# Substitutions in a nanobody against a HEPN domain protein

The target was a HEPN domain-containing protein from Hyphomicrobiales: MTLERNTLQAIAGAKLRDAELLFQNQRYSNAYYLFGYAAEIAIKSRISRLFQPDTIPDKKFVQDVYSHDLNRLIALAGLFSDLTQSRTASPIFDGHWSAVSDWNEASRYDMIDVFEATAMRNAMVDEEQGIFRWLQERW

The starting binder was a nanobody (VHH): EVQLVESGGGLVQPGRSLTLSCAASGFTVLKYRMGWYRQAPGKQRELVAAIIVVVALVADSVKGRFTISRDNAKNSIYLQMNSLRPEDTALYYCAATRGRRSRYEYWGQGTQVTVSS

A model of the two together, with the target as the first chain:
Amino acid sequence: MTLERNTLQAIAGAKLRDAELLFQNQRYSNAYYLFGYAAEIAIKSRISRLFQPDTIPDKKFVQDVYSHDLNRLIALAGLFSDLTQSRTASPIFDGHWSAVSDWNEASRYDMIDVFEATAMRNAMVDEEQGIFRWLQERW
Amino acid sequence: EVQLVESGGGLVQPGRSLTLSCAASGFTVLKYRMGWYRQAPGKQRELVAAIIVVVALVADSVKGRFTISRDNAKNSIYLQMNSLRPEDTALYYCAATRGRRSRYEYWGQGTQVTVSS
């Protein structure tokens, strides 16, 4: 199945909403995982813009797209400079990105307490300095 | 080198207050997940309060009495302990981790709090 950019954007939004529902019902490990997954999918939706029609992408680029490392994916999305600027301009945003970027797909095996889940949630959905809105503005 | 130095412990009467301080060097506290743990004799070490980015959380057993805060200019965190009870008697540790949740990698030496008549 081919996943289009707008489908990835819709999935990222759905994962964010599901994570919030899980968080509100004290399902902290699952909420944490889905918050991070929403960020990954949001970044991948932007990466999809970089595939050129009628060309074959570089082998390393293709391999790196399947990474679950959010810092690697941000670089592939061409957002490293923008991210660095935002982190420098705001210590709060810097802290939020630090919290989110610790996530990877192996987090599904972690027992996450309320402290960690709250940090991830706030980092993702902070009204002014949230990572998810920042990604939405650039996907 | 990363170091965490606690201070502010002591002997106090029930109902009184103490402020614990933890000064960090070798890293910026804002970039780290910081916590206060305590260990009473014969008991397991337990998380009392944590500060993660901008979120300050405390354990249910001290909710409403203890407050964790951060001063980025002094690169320090604090634990304000009000309405102290004898069961709060413990060795209090400052802890920090950059990355993995619940796996605090840096610890202070601890500061003793004794609540007794």

The site was largely helical. It offered nonpolar target residues such as Ile92, Phe115 and Ala119, polar ones such as Thr118 and Asn122, and the acids Asp102 and Glu116, while a loop added Asp110 and Ile112. Numbering runs sequentially along each chain and follows no antibody scheme.

All structures and outcomes here were computed rather than measured, with binding predicted from a model's score for the interface. Each mutant was made from the current lead and compared with it. The first lead was the starting design, which the model could not place reliably on the target.

## 1. V53A/L57D

The double substitution V53A/L57D, in the binder's CDR2 loop, ranked worse than the starting design. It shortened one hydrophobic side chain and replaced another with an acid. Neither design had a dependable pose, so no contact explained the loss, and the two effects could not be separated.

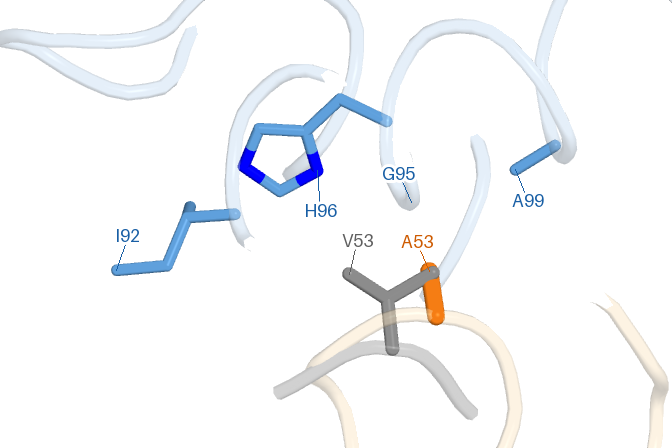
V53A with target Ile92, Gly95, His96 and Ala99; in the close-ups, the old side chain is gray, the new one orange and target residues blue. These views use one predicted model apiece and draw its polar contacts as dashes; the description keeps to bonds found in a majority of the models.

## 2. L30Y/V55F

With L30Y in CDR1 and V55F in CDR2, the binder was inferior by the score. Both substitutions exchanged an aliphatic side chain for a larger aromatic one. Rings need room, but the placement was too uncertain to show whether either was crowded.

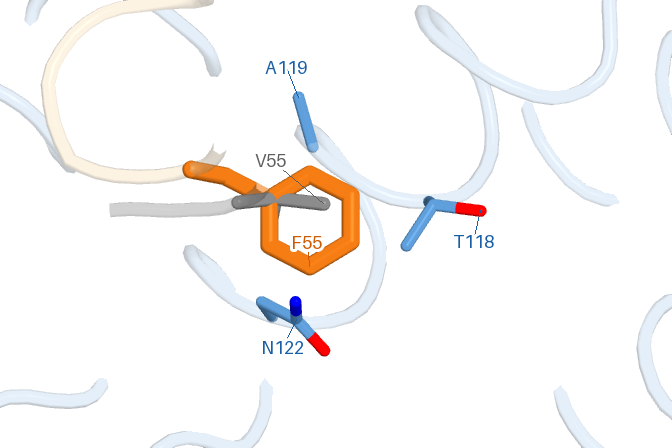
V55F with target Thr118, Ala119 and Asn122.

## 3. I52M

I52M, in CDR2, left the ranking about the same and was not kept. Methionine is close to isoleucine in size and also hydrophobic, though unbranched and more flexible. That similarity may be why it was tolerated.

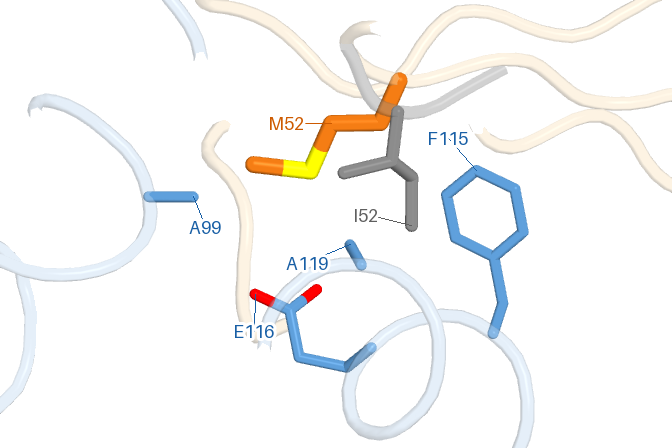
I52M with target Ala99, Phe115, Glu116 and Ala119.

## 4. G99Y

The CDR3 mutant G99Y ranked about level with the current lead. Going from no side chain to a large phenolic ring is a big chemical change, yet it brought neither a predicted benefit nor a settled pose.

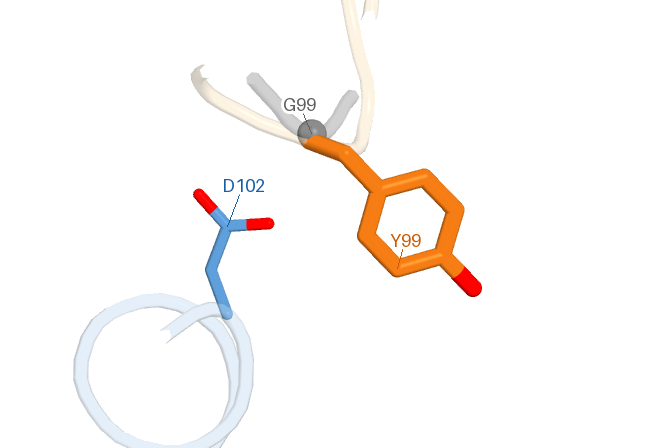
G99Y shown with target Asp102.

## 5. I52A

I52A made the nanobody less likely to bind, by the model. Alanine removed most of a CDR2 side chain that methionine had replaced without cost. Together, the two mutants suggested that hydrophobic bulk mattered here more than exact shape, although neither supplied trustworthy contacts.

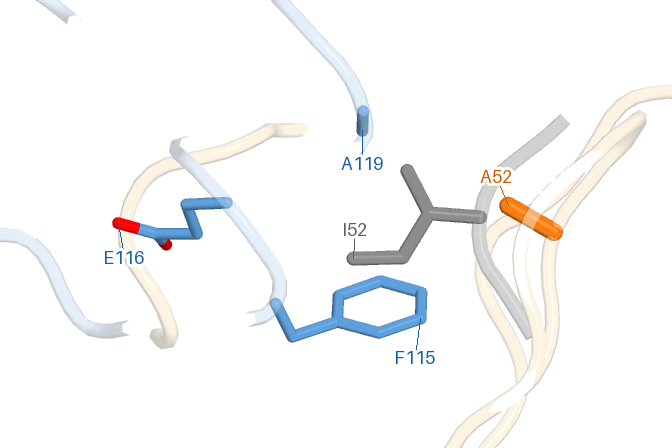
I52A with target Phe115, Glu116 and Ala119.

## 6. V53P

Placing proline in CDR2 through V53P gave a mutant that ranked worse. Proline restricts the backbone and removes an amide hydrogen, which may have disfavored a useful loop shape. The pose remained too doubtful to confirm this.

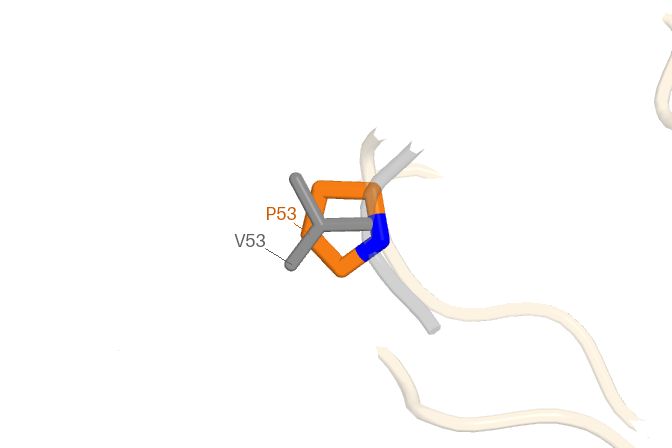
V53P, with the old binder laid onto the new pose and no target residue near enough to draw.

## 7. V54I/R101N

V54I/R101N made no appreciable difference to the score. The binder gained a methylene group in CDR2 and lost a positive charge in CDR3. Both substitutions may have been neutral, or their effects may have cancelled.

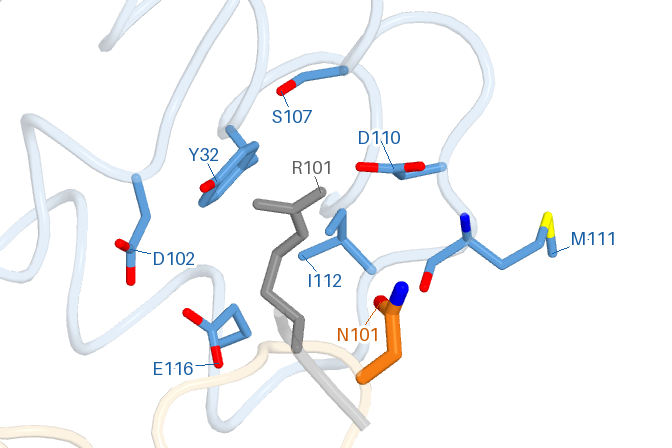
R101N with target residues including Tyr32, Asp102, Asp110 and Glu116.

## 8. L57D

On its own, L57D was inferior to the current lead by the score. This CDR2 substitution from mutant 1 was therefore unfavorable even without V53A. A carboxylate is costly to bury and might be repelled by an acidic site, but there was no reliable pose to test either idea.

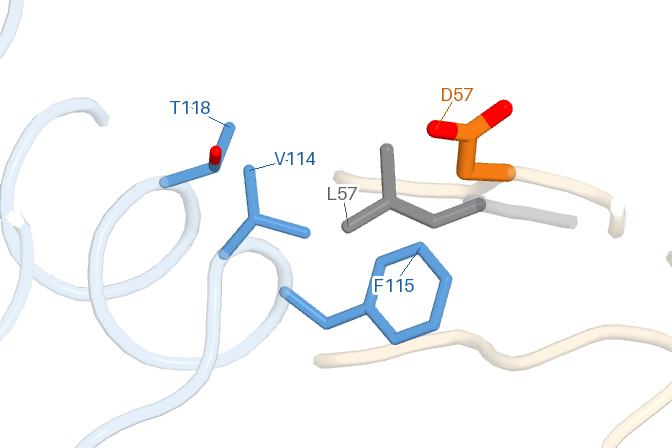
L57D with target Val114, Phe115 and Thr118.

## 9. L30R/V53A

The pair L30R/V53A ranked about the same as the current lead. It added a positive charge to CDR1 and trimmed a side chain in CDR2. Ala53 was thus tolerated in this combination, although Arg30 could have masked a cost.

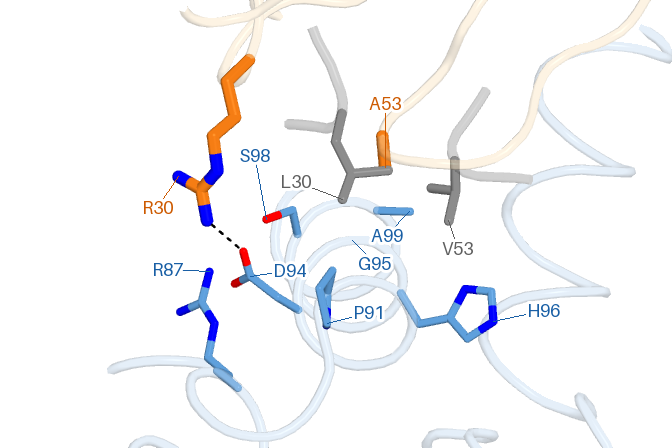
L30R/V53A with target residues including Arg87, Pro91, Asp94 and His96.

## 10. R100H

By the model, the CDR3 substitution R100H left binding about as likely as before. Histidine is shorter than arginine and mostly uncharged at neutral pH. In a binder still lacking a defined pose, the charge at this position gave no evident advantage.

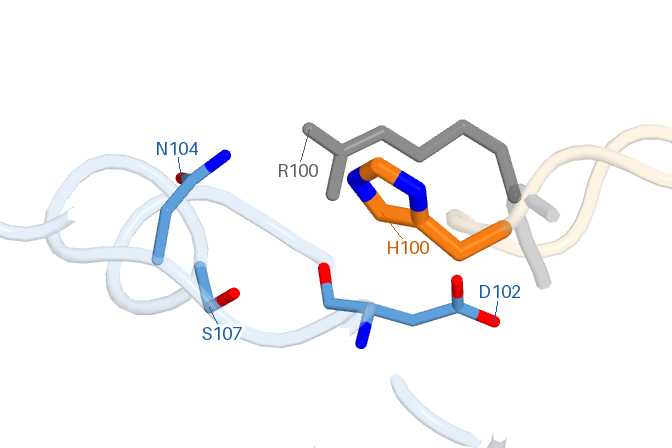
R100H with target Asp102, Asn104 and Ser107.

## 11. R33H

R33H, the same exchange in CDR1, ranked worse. Arginine's reach or positive charge may have mattered at binder position 33, as would suit an acidic target surface. The uncertain placement left that an inference from chemistry.

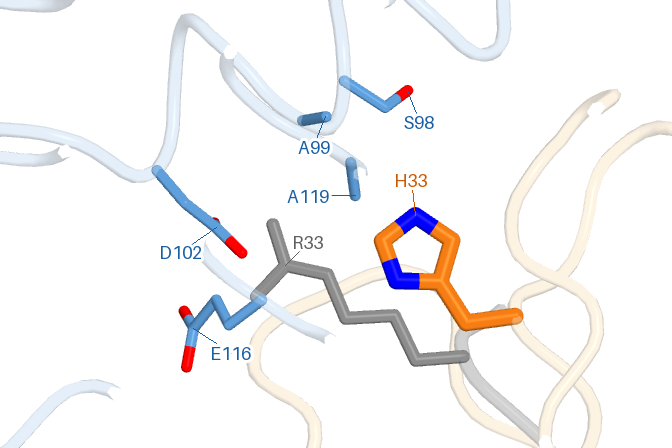
R33H with target residues including Ser98, Asp102 and Glu116.

## 12. L30K/R100I

L30K/R100I scored about even with the current lead. CDR1 gained a positive charge while CDR3 lost one, leaving the net charge unchanged and the pose unresolved. No substitution had been carried forward, so the starting design remained the lead.

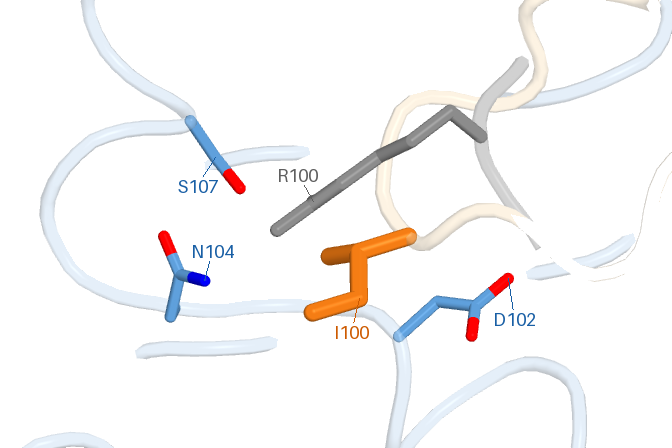
R100I with target Asp102, Asn104 and Ser107.

## 13. G99P

G99P, in CDR3, ranked better and became the current lead. The model could now place the binder, with Pro99 only grazing target Asp102 and Glu116. Such light contact hardly explained the gain. Since tyrosine had made no difference here, a plausible reading was that proline helped by restraining the loop's backbone.

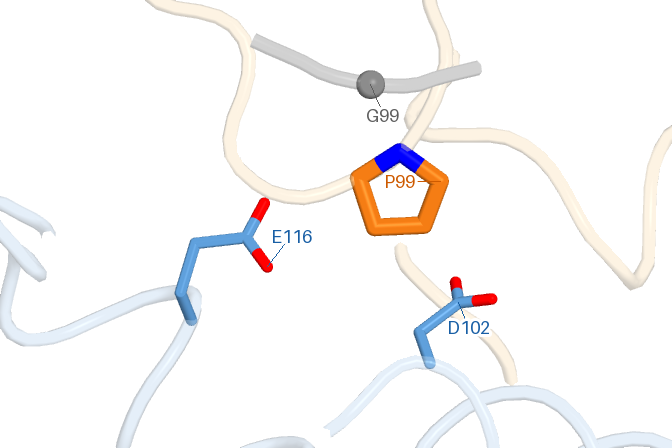
G99P with target Asp102 and Glu116, the old binder laid onto the new pose.

## 14. V55T/P99K

Combining V55T in CDR2 with P99K in CDR3 gave a mutant far superior by the score, and both substitutions were carried forward. Binder Val55 had rested against target Phe115, Thr118, Ala119 and Asn122. Threonine, similar in shape but bearing a hydroxyl, kept the packing with Phe115, Thr118 and Ala119 and formed a hydrogen bond to Asn122. Binder Lys99 lay against target Asp102, bringing a positive side chain to an acid that proline had only brushed.

Elsewhere, binder Val53 gained contact with target Ile92 and His96, and binder Val54 also met His96. Binder Lys31 moved away from the like charge of target Arg87, while binder Arg33 lost a salt bridge to target Asp113. This mutant alone could not show which substitution was responsible for the gain.

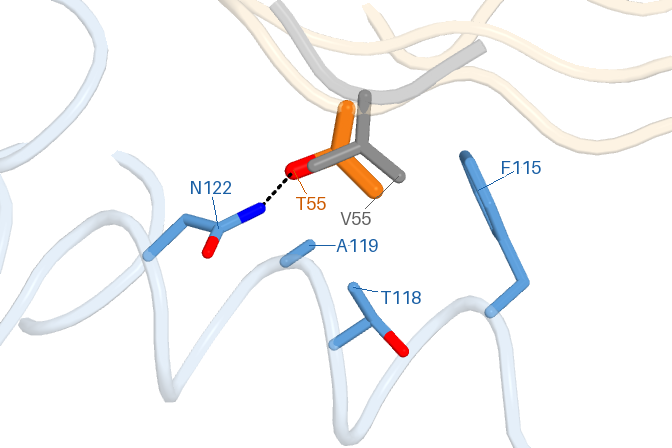
V55T with target Phe115, Thr118, Ala119 and Asn122.

## 15. K99P

The reversion K99P, with Thr55 left in place, ranked far worse, so Lys99 stayed. Proline still packed against target Asp102, but had no charge to offer it. Binder Arg33, Val53 and Leu57 lost their packing with target Glu116, Ile92 and Val114, respectively, and new hydrogen bonds from binder Arg100 did not compensate.

This comparison isolated lysine as important in the Thr55 background. A long, positive side chain near target Asp102 was the likely reason, since glycine, tyrosine and proline all lacked that combination.

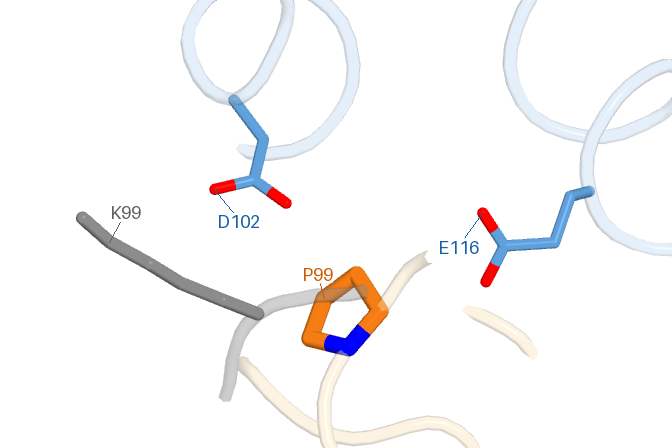
K99P with target Asp102 and Glu116.

## 16. S102T

With S102T in CDR3, the design was less likely to bind, by the model, and Ser102 was retained. Neither side chain touched the target consistently, so direct contacts did not explain the result. The pose shifted, perhaps because the added methyl group altered the loop.

Binder Leu47 gained packing with target Phe115, and binder Ile52 with target Glu116 and Ala119. Meanwhile, binder Leu30 and Val53 left target Pro91 and Ile92, and the salt bridge from binder Lys31 to target Asp94 broke.

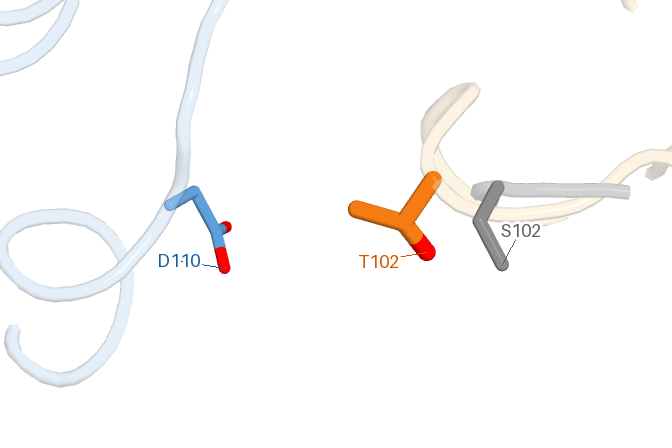
S102T shown with target Asp110.

## 17. L57N

The CDR2 substitution L57N was superior by the score and entered the current lead. Leucine had packed against target Val114 and Phe115. Asparagine gave up Val114, kept Phe115 and added a hydrogen bond to target Thr118. A neutral amide may suit this partly polar spot because it can donate hydrogen bonds without burying a charge. That would fit the poorer result for aspartate, though L57D was tested in the starting background.

The pose also moved, bringing binder Leu47 onto target Phe115 and binder Ile52 onto target Glu116 and Ala119, at the expense of contacts with target Pro91, Ile92 and Asp94. The same exchanges had accompanied a loss in mutant 16, so they alone could not explain the gain.

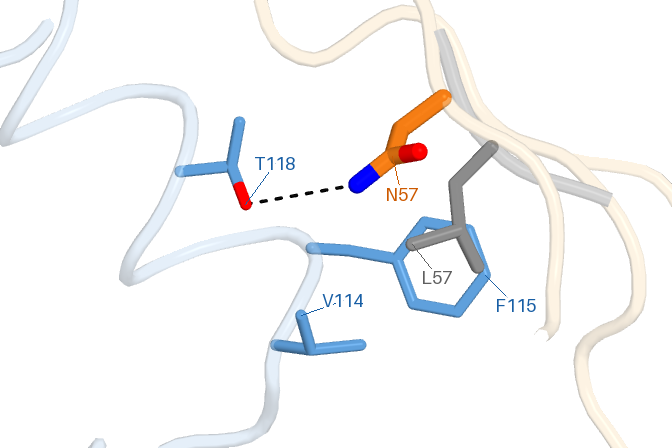
L57N with target Val114, Phe115 and Thr118.

## 18. T55Q/N57G

T55Q/N57G, both in CDR2, ranked far worse and was discarded. Binder Gln55 kept threonine's packing with target Thr118 and Ala119 and also reached Phe115. Binder Gly57 lost the hydrogen bond to Thr118 and only skimmed Phe115.

As the pose shifted, binder Leu30 and Lys31 regained target Pro91 and Asp94, while binder Leu47, Ile52 and Val54 lost target Phe115, Glu116 and Gly95, respectively. Removing the Asn57 side chain was a plausible cause of the drop, but the longer Gln55 could also have contributed.

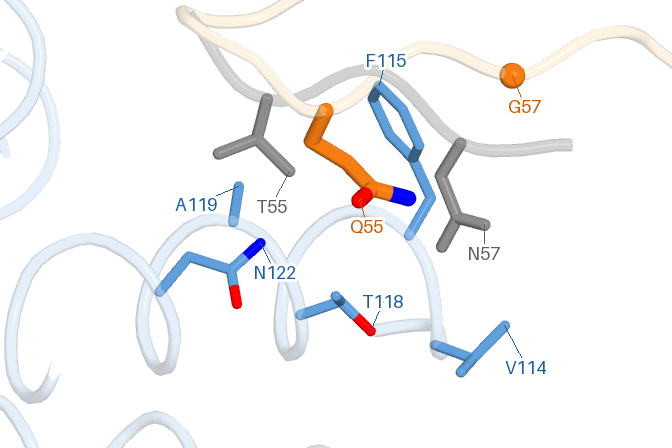
T55Q/N57G with target Val114, Phe115, Thr118, Ala119 and Asn122.

## The resulting design

The best design overall was mutant 17, carrying V55T/L57N/G99K relative to the start: EVQLVESGGGLVQPGRSLTLSCAASGFTVLKYRMGWYRQAPGKQRELVAAIIVVTANVADSVKGRFTISRDNAKNSIYLQMNSLRPEDTALYYCAATRKRRSRYEYWGQGTQVTVSS

It ranked far better than the starting design, and its interface was predicted with moderate confidence.

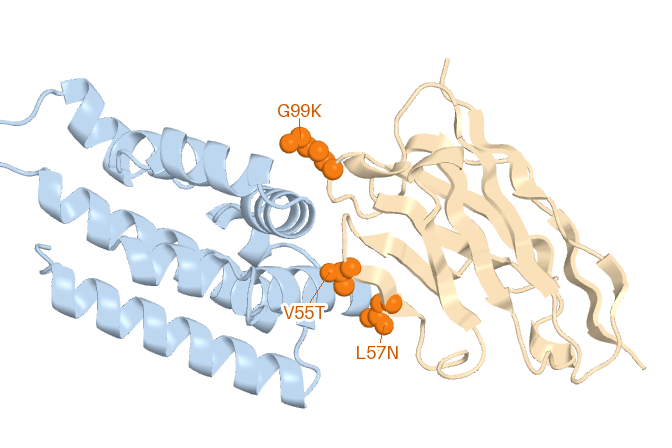
The whole final complex, with the target pale blue, the binder pale orange and side chains that differ from the start as orange spheres.

## What this target wants from a binder

The predictions favored positive side chains facing the target's acids. Binder Lys99, the best-supported choice, formed a salt bridge with target Asp102 in the final model, and binder Arg33 paired with both Asp102 and Glu116. Binder Arg100 bridged to target Asp110 and hydrogen-bonded to Tyr32 and Ser107, although replacing it in the starting design had made little difference.

They also favored nonpolar packing with a neutral, polar edge. Binder framework residue Leu47 joined Ala50 and Ile52 against target Phe115, with position 52 apparently needing hydrophobic bulk. Binder Val53 and Val54 lay against target Gly95. Binder Asn57 hydrogen-bonded to target Thr118, and binder Thr55 covered Thr118 and Ala119, though its separate benefit was not established.

The predictions argued against giving up Lys99, and against histidine at binder position 33, alanine at 52, proline at 53, aspartate at 57 and threonine at 102. L30Y/V55F and T55Q/N57G were disfavored as pairs, with their individual effects unresolved.